The target is a C2H2-type domain-containing protein: MQIHPYWGNVGQDWAGFSSDITFNHSFFQGSDIEIFLGEEFDEDGDEIEEAPTSAQLDGFAATYQHFMNNMESCLDELCQKAFERYQRLYAHYYEHTEESGEPPLNVDTIDKHDPYIKELMYLRVLEGHTVKLTIRYELDTEHGMEFRFENGLIAAVGGIATT

The starting binder is an antibody Fv: VH: QVQLVQSGAEVKKPGASVKVSCKASGYDFTIGSINWVRQAPGQGLEWMGDINLIDGITQYDKKFQGRVTMTRDTSISTAYMELSRLRSDDTAVYYCARLIQNVQLGTTYYVWGQGTTVTVSS VL: DIQMTQSPSFLSASVGDRVTITCRASQGIRNYLAWYQQKPEKAPKRLIYAVSNLDSGVPSRFSGSGSGTEFTLTISSLQPEDFATYYCQQYYPPRGTFGQGTKLEIK

Predicted starting complex, target first:
């Protein structure tokens, strides 16, 4: 457990090392969203037991602050990419009663899709100017939806732990 | 009515591979996941991994990484689990399972295959 | 790796009893905890997900509680059909670790 000027107390938690400071934004429901610092697993799939170094934590702070400074454009891109993923992978099921057994959701715009992506589970800040947002996706709670931002732009979208 | 029907029992020698199939009927096989769980005789449940039916992306328990391959063929509503370099402690019943959800009603439950017994003996 | 430890390993109880089974995780797992029931020679059945949410068709005598590292499955009034082995599971990707099981015998 270490104390950092920006992050505060950095200690091992349920999905890696977490920060004392938390994330809040009005787009997402809930408050005090956890921020994890560094990877949870190494390249061999083993849990990382060593805390980030002070130098790594300084870099993560710069990365996170840059992300927060660009939050509105990041969210705009997130909503667009989330809707595109819905259209590509989920709409054939949810928009057709013969497939889902339910009335069509009629989700044909970004705004109509946004309600399904409001439950942010946590953020992860990584090397390489990278922030991941991990969402409990209401239309696929088993896989969720995860967004990897690199330098404030989405580089990947996928299920939890796949980006 | 969703049902998962697995392939029949297998007897294998150490070092061989086994491929178990899991065929869905009565339901669209293009959303959700197929989970694979095994149970050795007299032992507890062991999660092996899953395959996301939407995009084919897999996640494997660390114990099986490098020996297991999970695939799916949506055109015939079938998932597969292949385990290579078999050893005697791979003797188990292998189950597939799929989550069924109704988003509007909030209902959820798993449907399980009947299990496939794989025996690994010299 | 997260280890899931159940207690007790064996439990004997009478019809109508209140039964409690405990599951402990070696580290925090938030609410990614499920409970399963398995009868002899049968596939498992999930009872509860996200600590306390009952799967469809599961009787209301089953309930779950807990947080962090300690979780409990409760059967409020044991029925003869509840004879089974019960497993907890941590299921947050890329994990799916089961506890070792609790065998419940009805007397």
């Amino acid at each position: 457990m270490q104390i950092h000027p920006y992050w505060g107390n950095v200690g091992q938690d349920w999905a890696g090392f977490s920060s004392d400071i938390t994330f809040n934004h009005s787009f997402f429901q809930g408050s005090d969203i956890e921020i994890f610092l560094g990877e949870e697993f190494d390249e061999d799939g083993d849990e990382i037991e060593e805390a980030p170094t002070s130098a790594q934590l300084d870099g993560f702070a710069a990365t996170y602050q840059h992300f927060m400074n660009n939050m509105e454009s990041c969210l705009d891109e997130l909503c667009q990419k989330a809707f595109e993923r819905y259209q590509r992978l989920y709409a054939h099921y949810y928009e057709h009663t013969e497939e889902s057994g339910e009335p069509p959701l009629n989700v044909d715009t970004i705004d109509k899709h946004d309600p399904y992506i409001k439950e942010l589970m946590y953020l992860r800040v990584l090397e390489g100017h990278t922030v991941k947002l991990t969402i409990r996706y209401e239309l696929d709670t088993e896989h969720g939806m995860e967004f990897r931002f690199e330098n404030g732009l989405i580089a990947a979208v996928g299920g939890i732990a796949t980006t | 009515q969703v049902q998962l029907v697995q392939s029949g029992a297998e007897v294998k020698k150490p070092g061989a591979s086994v491929k178990v199939s899991c065929k869905a009927s009565g339901y669209d096989f293009t959303i959700g996941s197929i989970n694979w769980v095994r149970q050795a005789p007299g032992q507890g449940l062991e999660w092996m991994g899953d395959i996301n039916l939407i995009d084919g992306i897999t996640q494997y328990d660390k114990k099986f990484q490098g020996r297991v391959t999970m695939t799916r063929d949506t055109s015939i509503s079938t998932a597969y689990m292949e385990l290579s370099r078999l050893r005697s402690d791979d003797t188990a019943v292998y189950y597939c399972a799929r989550l069924i959800q109704n988003v509007q009603l909030g209902t959820t439950y798993y449907v399980w295959g009947q299990g496939t017994t794989v025996t690994v003996s010299s | 790796d997260i280890q899931m430890t159940q207690s007790p390993s064996f439990l004997s109880a009478s019809v109508g009893d209140r039964v409690t089974i405990t599951c402990r995780a070696s580290q925090g797992i938030r609410n990614y905890l499920a409970w399963y029931q398995q009868k002899p020679e049968k596939a498992p059945k999930r009872l509860i997900y996200a600590v306390s949410n009952l799967d469809s068709g599961v009787p209301s005598r089953f309930s779950g509680s807990g947080s962090g590292t300690e979780f409990t499955l409760t059967i409020s009034s044991l029925q003869p059909e509840d004879f089974a082995t019960y497993y907890c599971q941590q299921y947050y990707p890329p994990r799916g670790t089961f506890g070792q099981g609790t065998k419940l015998e009805i007397k």

The target site combines acidic loop residues (Glu40, Glu47, Glu102, Asp140, Glu142) with two hydrophobic patches. Target Leu89, Tyr90 and Tyr93 face the heavy chain, while target Trp14, Met121 and Ile160 face the light chain.

Numbering is sequential along each chain, not by an antibody scheme. Each step edits the parent sequence, the best design so far. All structures and outcomes here are predicted, not measured.

## Step 1

Heavy-chain Asn35 hydrogen-bonds to target Glu142, and heavy-chain Gln104 to the backbone of target Pro103. How does Asn35→Arg/Gln104→Asn alter the interaction?

Result: The predicted interaction is diminished. Asn104 bonds to target Glu102 instead, but Arg35 finds no steady partner. Arginine may be too long here, despite its complementary charge.

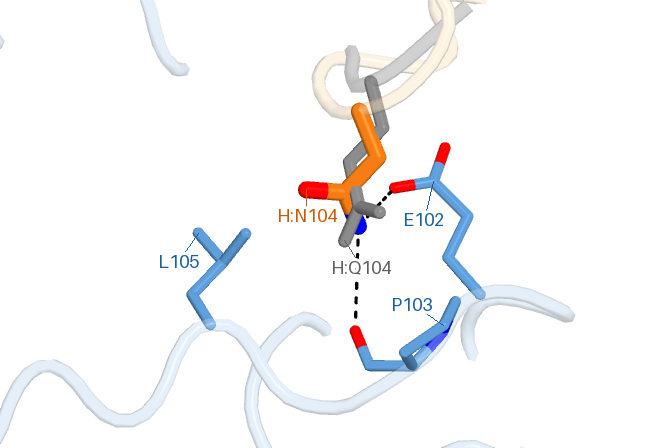
Heavy-chain Gln104→Asn (old side chain gray, new orange) with target Glu102, Pro103 and Leu105 (blue). Only one of the repeated predictions is pictured each time, with dashes for its possible hydrogen bonds; the description keeps to bonds found in a majority of the models.

## Step 2

Light-chain Gly28 grazes target Trp14, while light-chain Arg95 forms salt bridges with target Glu40 and Glu47 and rests on Phe41. Is Gly28→Tyr/Arg95→Tyr good or bad for binding?

Result: Bad, by prediction. Tyr28 adds little contact, and Tyr95 keeps target Phe41 but loses both salt bridges, the likely cost.

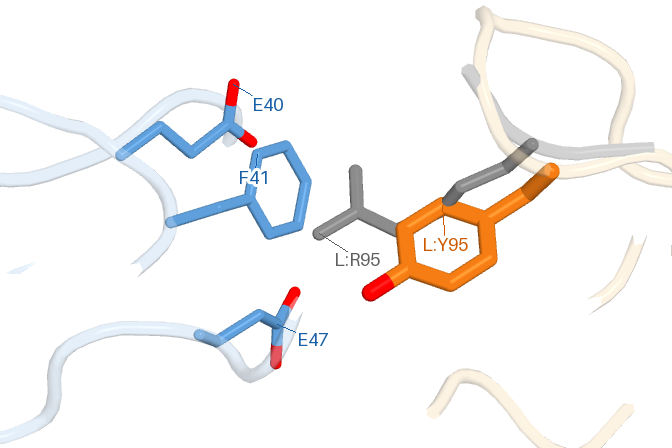
Light-chain Arg95→Tyr with target Glu40, Phe41 and Glu47.

## Step 3

Light-chain Tyr32 lies against target Trp14 and Met121, and light-chain Pro94 against target Phe41. What is the binding consequence of Tyr32→Arg/Pro94→Ala?

Result: Reduced predicted binding. Arg32 keeps target Met121 but loses Trp14 and approaches the target's positive Arg136, while Ala94 makes no lasting contact. Lost packing and repulsion probably outweigh contacts gained nearby.

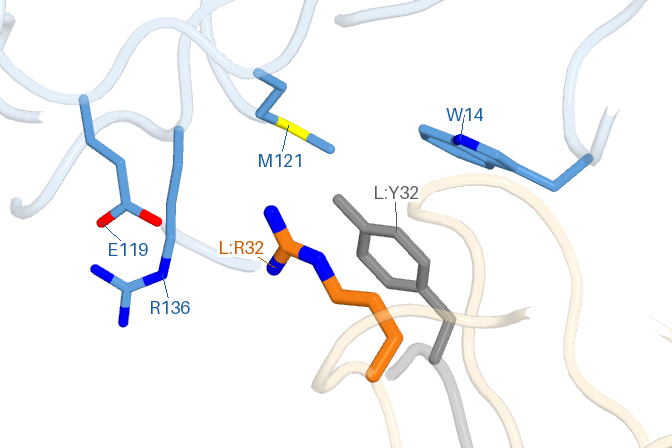
Light-chain Tyr32→Arg with target Trp14, Met121 and Arg136.

## Step 4

Heavy-chain Asp55 forms a salt bridge with target Arg85. Light-chain Arg30 forms one with target Glu34 and touches Trp14. Say we introduce Asp55→Pro/Arg30→Glu: gain, loss or no real change?

Result: A large predicted loss. The binder cannot be placed reliably, so its new contacts are unknown. Removing two charge pairs is a plausible cause.

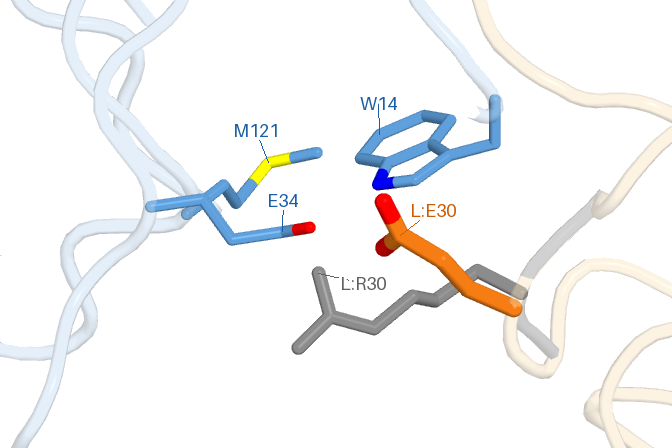
Light-chain Arg30→Glu, laid onto the parent's pose, with target Trp14, Glu34 and Met121.

## Step 5

Heavy-chain Ser33 hydrogen-bonds to target His143, and light-chain Tyr32 contacts target Trp14 and Met121. Would Ser33→Met/Tyr32→His be a step backward?

Result: Yes, predicted binding worsens greatly. No trustworthy bound arrangement emerges. Methionine may crowd the interface, or histidine may cover the hydrophobic patch poorly.

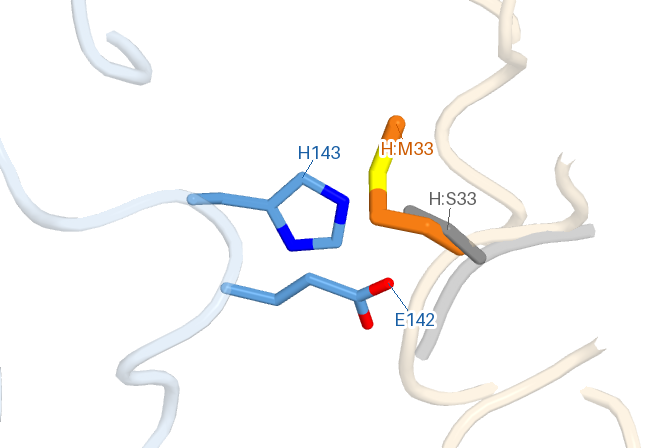
Heavy-chain Ser33→Met, laid onto the parent's pose, with target Glu142 and His143.

## Step 6

Heavy-chain Ser33 bonds to target His143, while heavy-chain Asn102 touches and hydrogen-bonds to target Glu102. Is Ser33→Gly/Asn102→His enhancing, neutral or detrimental for affinity?

Result: Strongly enhancing, as modelled, and both edits enter the parent sequence. Gly33 only brushes target Glu142 and His143, and His102 rests on target Glu102. Both old hydrogen bonds vanish, but heavy-chain Asp50 gains one to target His143, despite nearing the like-charged Glu142, and heavy-chain Gln101 gains one to the target's Thr141 backbone. Glycine may let these neighbours approach, though neither edit is tested alone.

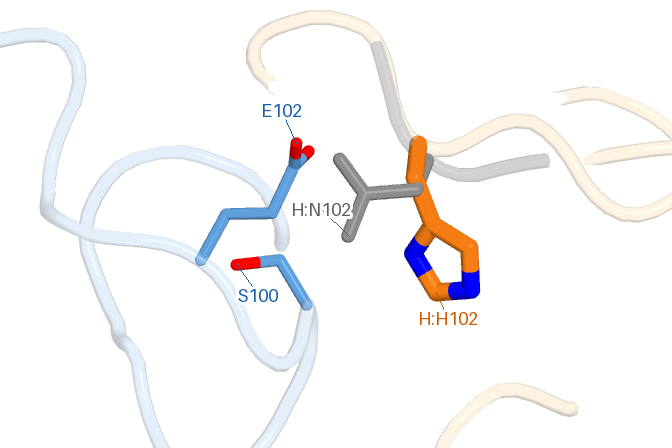
Heavy-chain Asn102→His with target Ser100 and Glu102.

## Step 7

Heavy-chain Gly33 skims target Glu142 and His143, and heavy-chain His102 touches target Glu102. How does Gly33→His/His102→Arg alter the interaction?

Result: The modelled interaction is diminished. His33 bonds to target His143 and Arg102 to the target's Ser100 backbone, but heavy-chain Asn52 and Ile54 lose packing against target His143 and Tyr90, respectively. Bulk at position 33 may displace its neighbours.

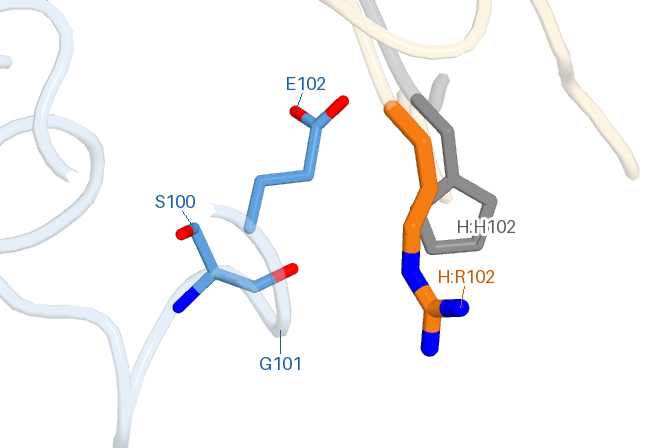
Heavy-chain His102→Arg with target Ser100, Gly101 and Glu102.

## Step 8

Heavy-chain Ile54 sits against target Leu89 and Tyr90, and heavy-chain Leu99 against target Glu142. Is Ile54→Thr/Leu99→Tyr good or bad for binding?

Result: Very bad, by prediction, and the binder's placement becomes uncertain. Threonine may be too polar for the patch, or tyrosine too large for leucine's space.

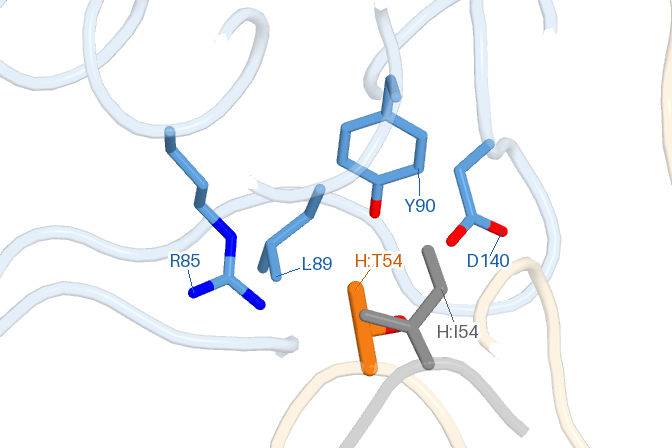
Heavy-chain Ile54→Thr with target Arg85, Leu89, Tyr90 and Asp140.

## Step 9

Heavy-chain Asp28 touches target Tyr93, and heavy-chain Ile54 touches target Leu89 and Tyr90. What does Asp28→Ser/Ile54→Pro mean for binding?

Result: Enhanced predicted binding, and both edits are kept. Ser28 retains target Tyr93 and hydrogen-bonds to Glu99, where a neutral hydroxyl probably suits better than another acid. Pro54 keeps only target Leu89, which heavy-chain Asp55 now also touches, and heavy-chain Asn52 gains a bond to target His143.

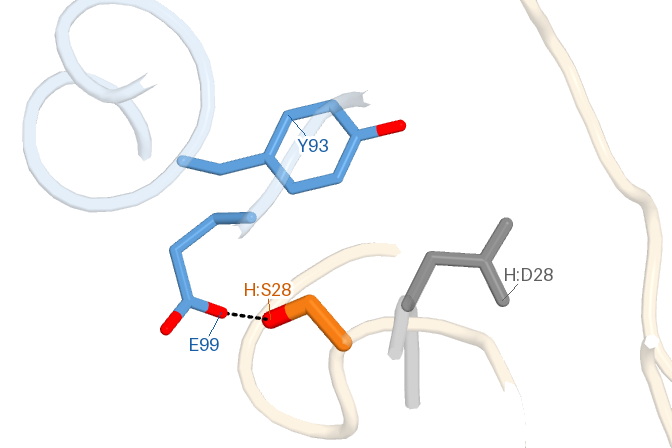
Heavy-chain Asp28→Ser with target Tyr93 and Glu99.

## Step 10

Heavy-chain Thr30 rests on target His92, while heavy-chain Asn52 touches and bonds to target His143. Suppose we make Thr30→Ser/Asn52→His: gain, loss or no real change?

Result: A predicted gain, and both edits join the parent sequence. Ser30 makes only glancing contacts. His52 lies against target His143 and hydrogen-bonds to Tyr90 and Asp140. Bridging by its two-nitrogen ring may explain the gain, though Ser30 could contribute.

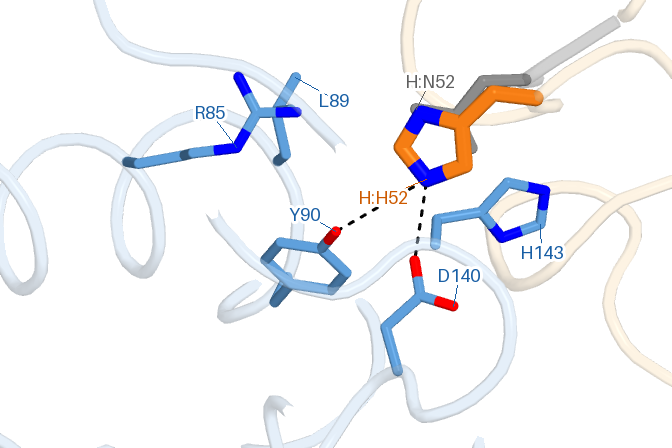
Heavy-chain Asn52→His with target Tyr90, Asp140 and His143.

## Step 11

Heavy-chain Ile57 hardly reaches target Thr162, and heavy-chain Tyr110 hydrogen-bonds to target Glu142. Would Ile57→Glu/Tyr110→Ser be a step backward?

Result: No, predicted binding roughly stands still, and the parent sequence stays. Glu57 settles against target Thr162, while Ser110 loses contact. The effects may be small or may cancel.

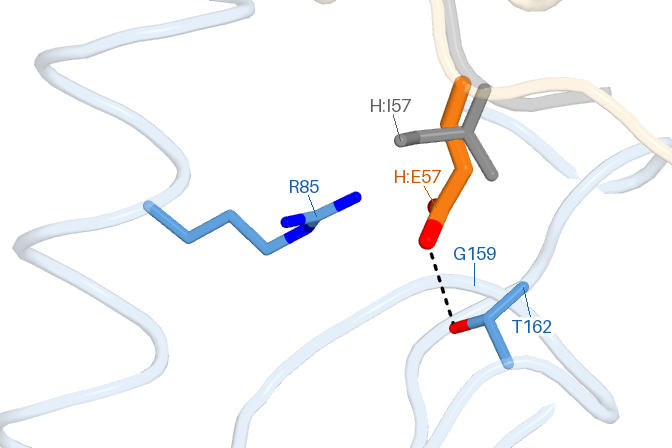
Heavy-chain Ile57→Glu with target Arg85, Gly159 and Thr162.

## Step 12

Heavy-chain Gly32 grazes target Asp140 and His143, and light-chain Gly28 grazes target Trp14. Is Gly32→Leu/Gly28→Glu enhancing, neutral or detrimental?

Result: Neutral for computed affinity, so neither edit is kept. Leu32 meets target Asp140 and Glu28 meets target Trp14. Each pairs a hydrophobic side chain with a charged one, which may offer little.

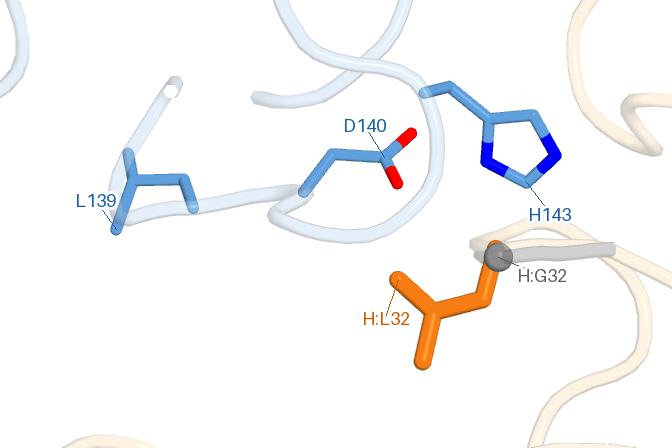
Heavy-chain Gly32→Leu with target Leu139, Asp140 and His143.

## Step 13

Heavy-chain Leu105 bonds through its backbone to target Glu102. Light-chain Tyr92 nestles among target Trp14, Met121, Tyr122 and Ile160, hydrogen-bonding to Tyr122. How does Leu105→Gln/Tyr92→Phe alter the interaction?

Result: The predicted interaction is essentially unaltered, and the parent sequence stands. Gln105 keeps the backbone bond and Phe92 keeps the packing, suggesting that the ring matters more than its hydroxyl.

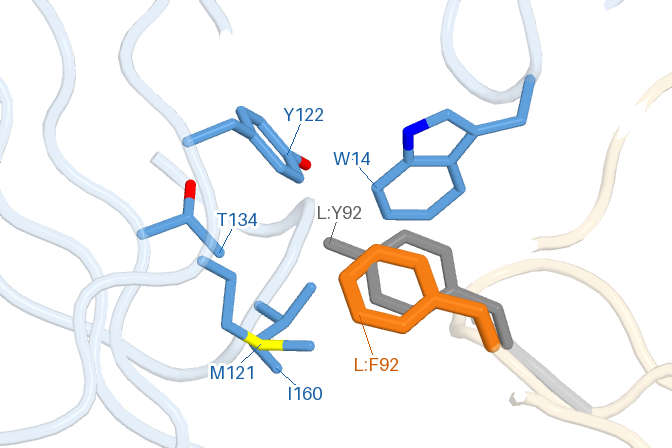
Light-chain Tyr92→Phe with target Trp14, Met121, Tyr122 and Ile160.

## Step 14

Heavy-chain Tyr110 bonds to target Glu142, and light-chain Tyr92 to target Tyr122 within the hydrophobic patch. Is Tyr110→Met/Tyr92→Phe good or bad for binding?

Result: Neither, by prediction, and the edits are dropped. Met110 has no stable contact, while Phe92 still lies against target Trp14, Met121 and Tyr122, though not Ile160. Both lost hydrogen bonds again appear dispensable.

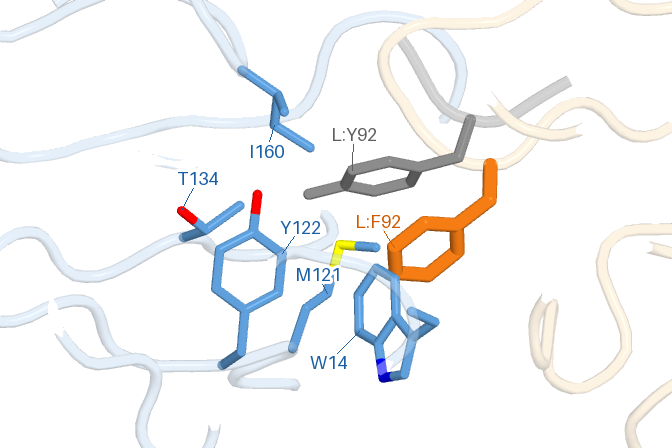
Light-chain Tyr92→Phe with target Trp14, Met121, Tyr122 and Ile160.

## Step 15

Heavy-chain Ile31 rests on target Tyr90 and Tyr93, while heavy-chain His52 bonds to target Tyr90 and Asp140 and touches His143. What is the binding consequence of Ile31→Tyr/His52→Gln?

Result: Greatly reduced predicted binding. Tyr31 adds contact with target Tyr94 and a bond to the Leu139 backbone. However, Gln52 loses both hydrogen bonds, and heavy-chain Tyr27 loses target Tyr93, perhaps displaced by the new ring. These losses probably outweigh the gains.

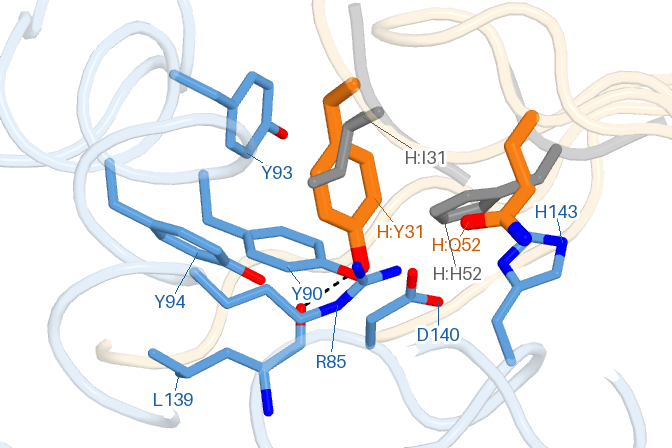
Heavy-chain Ile31→Tyr/His52→Gln with target Tyr90, Tyr93, Tyr94, Asp140 and His143.

## What this target wants

The best design, predicted to bind far better than the start, carries the heavy-chain edits Asp28→Ser/Thr30→Ser/Ser33→Gly/Asn52→His/Ile54→Pro/Asn102→His: VH: QVQLVQSGAEVKKPGASVKVSCKASGYSFSIGGINWVRQAPGQGLEWMGDIHLPDGITQYDKKFQGRVTMTRDTSISTAYMELSRLRSDDTAVYYCARLIQHVQLGTTYYVWGQGTTVTVSS VL: DIQMTQSPSFLSASVGDRVTITCRASQGIRNYLAWYQQKPEKAPKRLIYAVSNLDSGVPSRFSGSGSGTEFTLTISSLQPEDFATYYCQQYYPPRGTFGQGTKLEIK

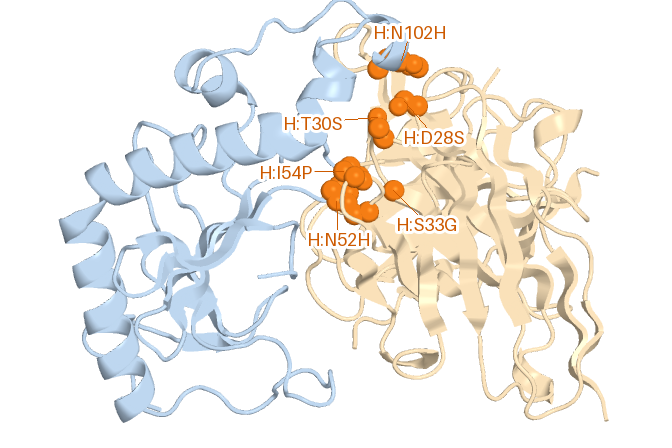
The final complex, with the target pale blue, the binder pale orange and side chains that differ from the start as orange spheres.

Because edits come in pairs, preferences at single positions are inferences. On the heavy chain, the predictions favor glycine at 33, histidine at 52 bridging target Tyr90 and Asp140, and a neutral hydrogen-bond donor at 28 beside target Glu99. They also favor modest nonpolar residues at heavy-chain 31, 54 and 99, with Asn35 facing target Glu142 and His102 in the loop that meets target Glu102.

On the light chain, they favor tyrosine at 32 and an aromatic ring at 92 over target Trp14 and Met121. The charge pairs appear worth keeping: light-chain Arg30 with target Glu34, light-chain Arg95 with target Glu40 and Glu47, and heavy-chain Asp55 with target Arg85.

Heavy-chain 57, 105 and 110 seem tolerant of change. The predictions disfavor breaking those salt bridges, placing positive charge beside target Arg136, and adding bulk at heavy-chain 31, 33, 35 or 99, even when the larger side chain makes new contacts.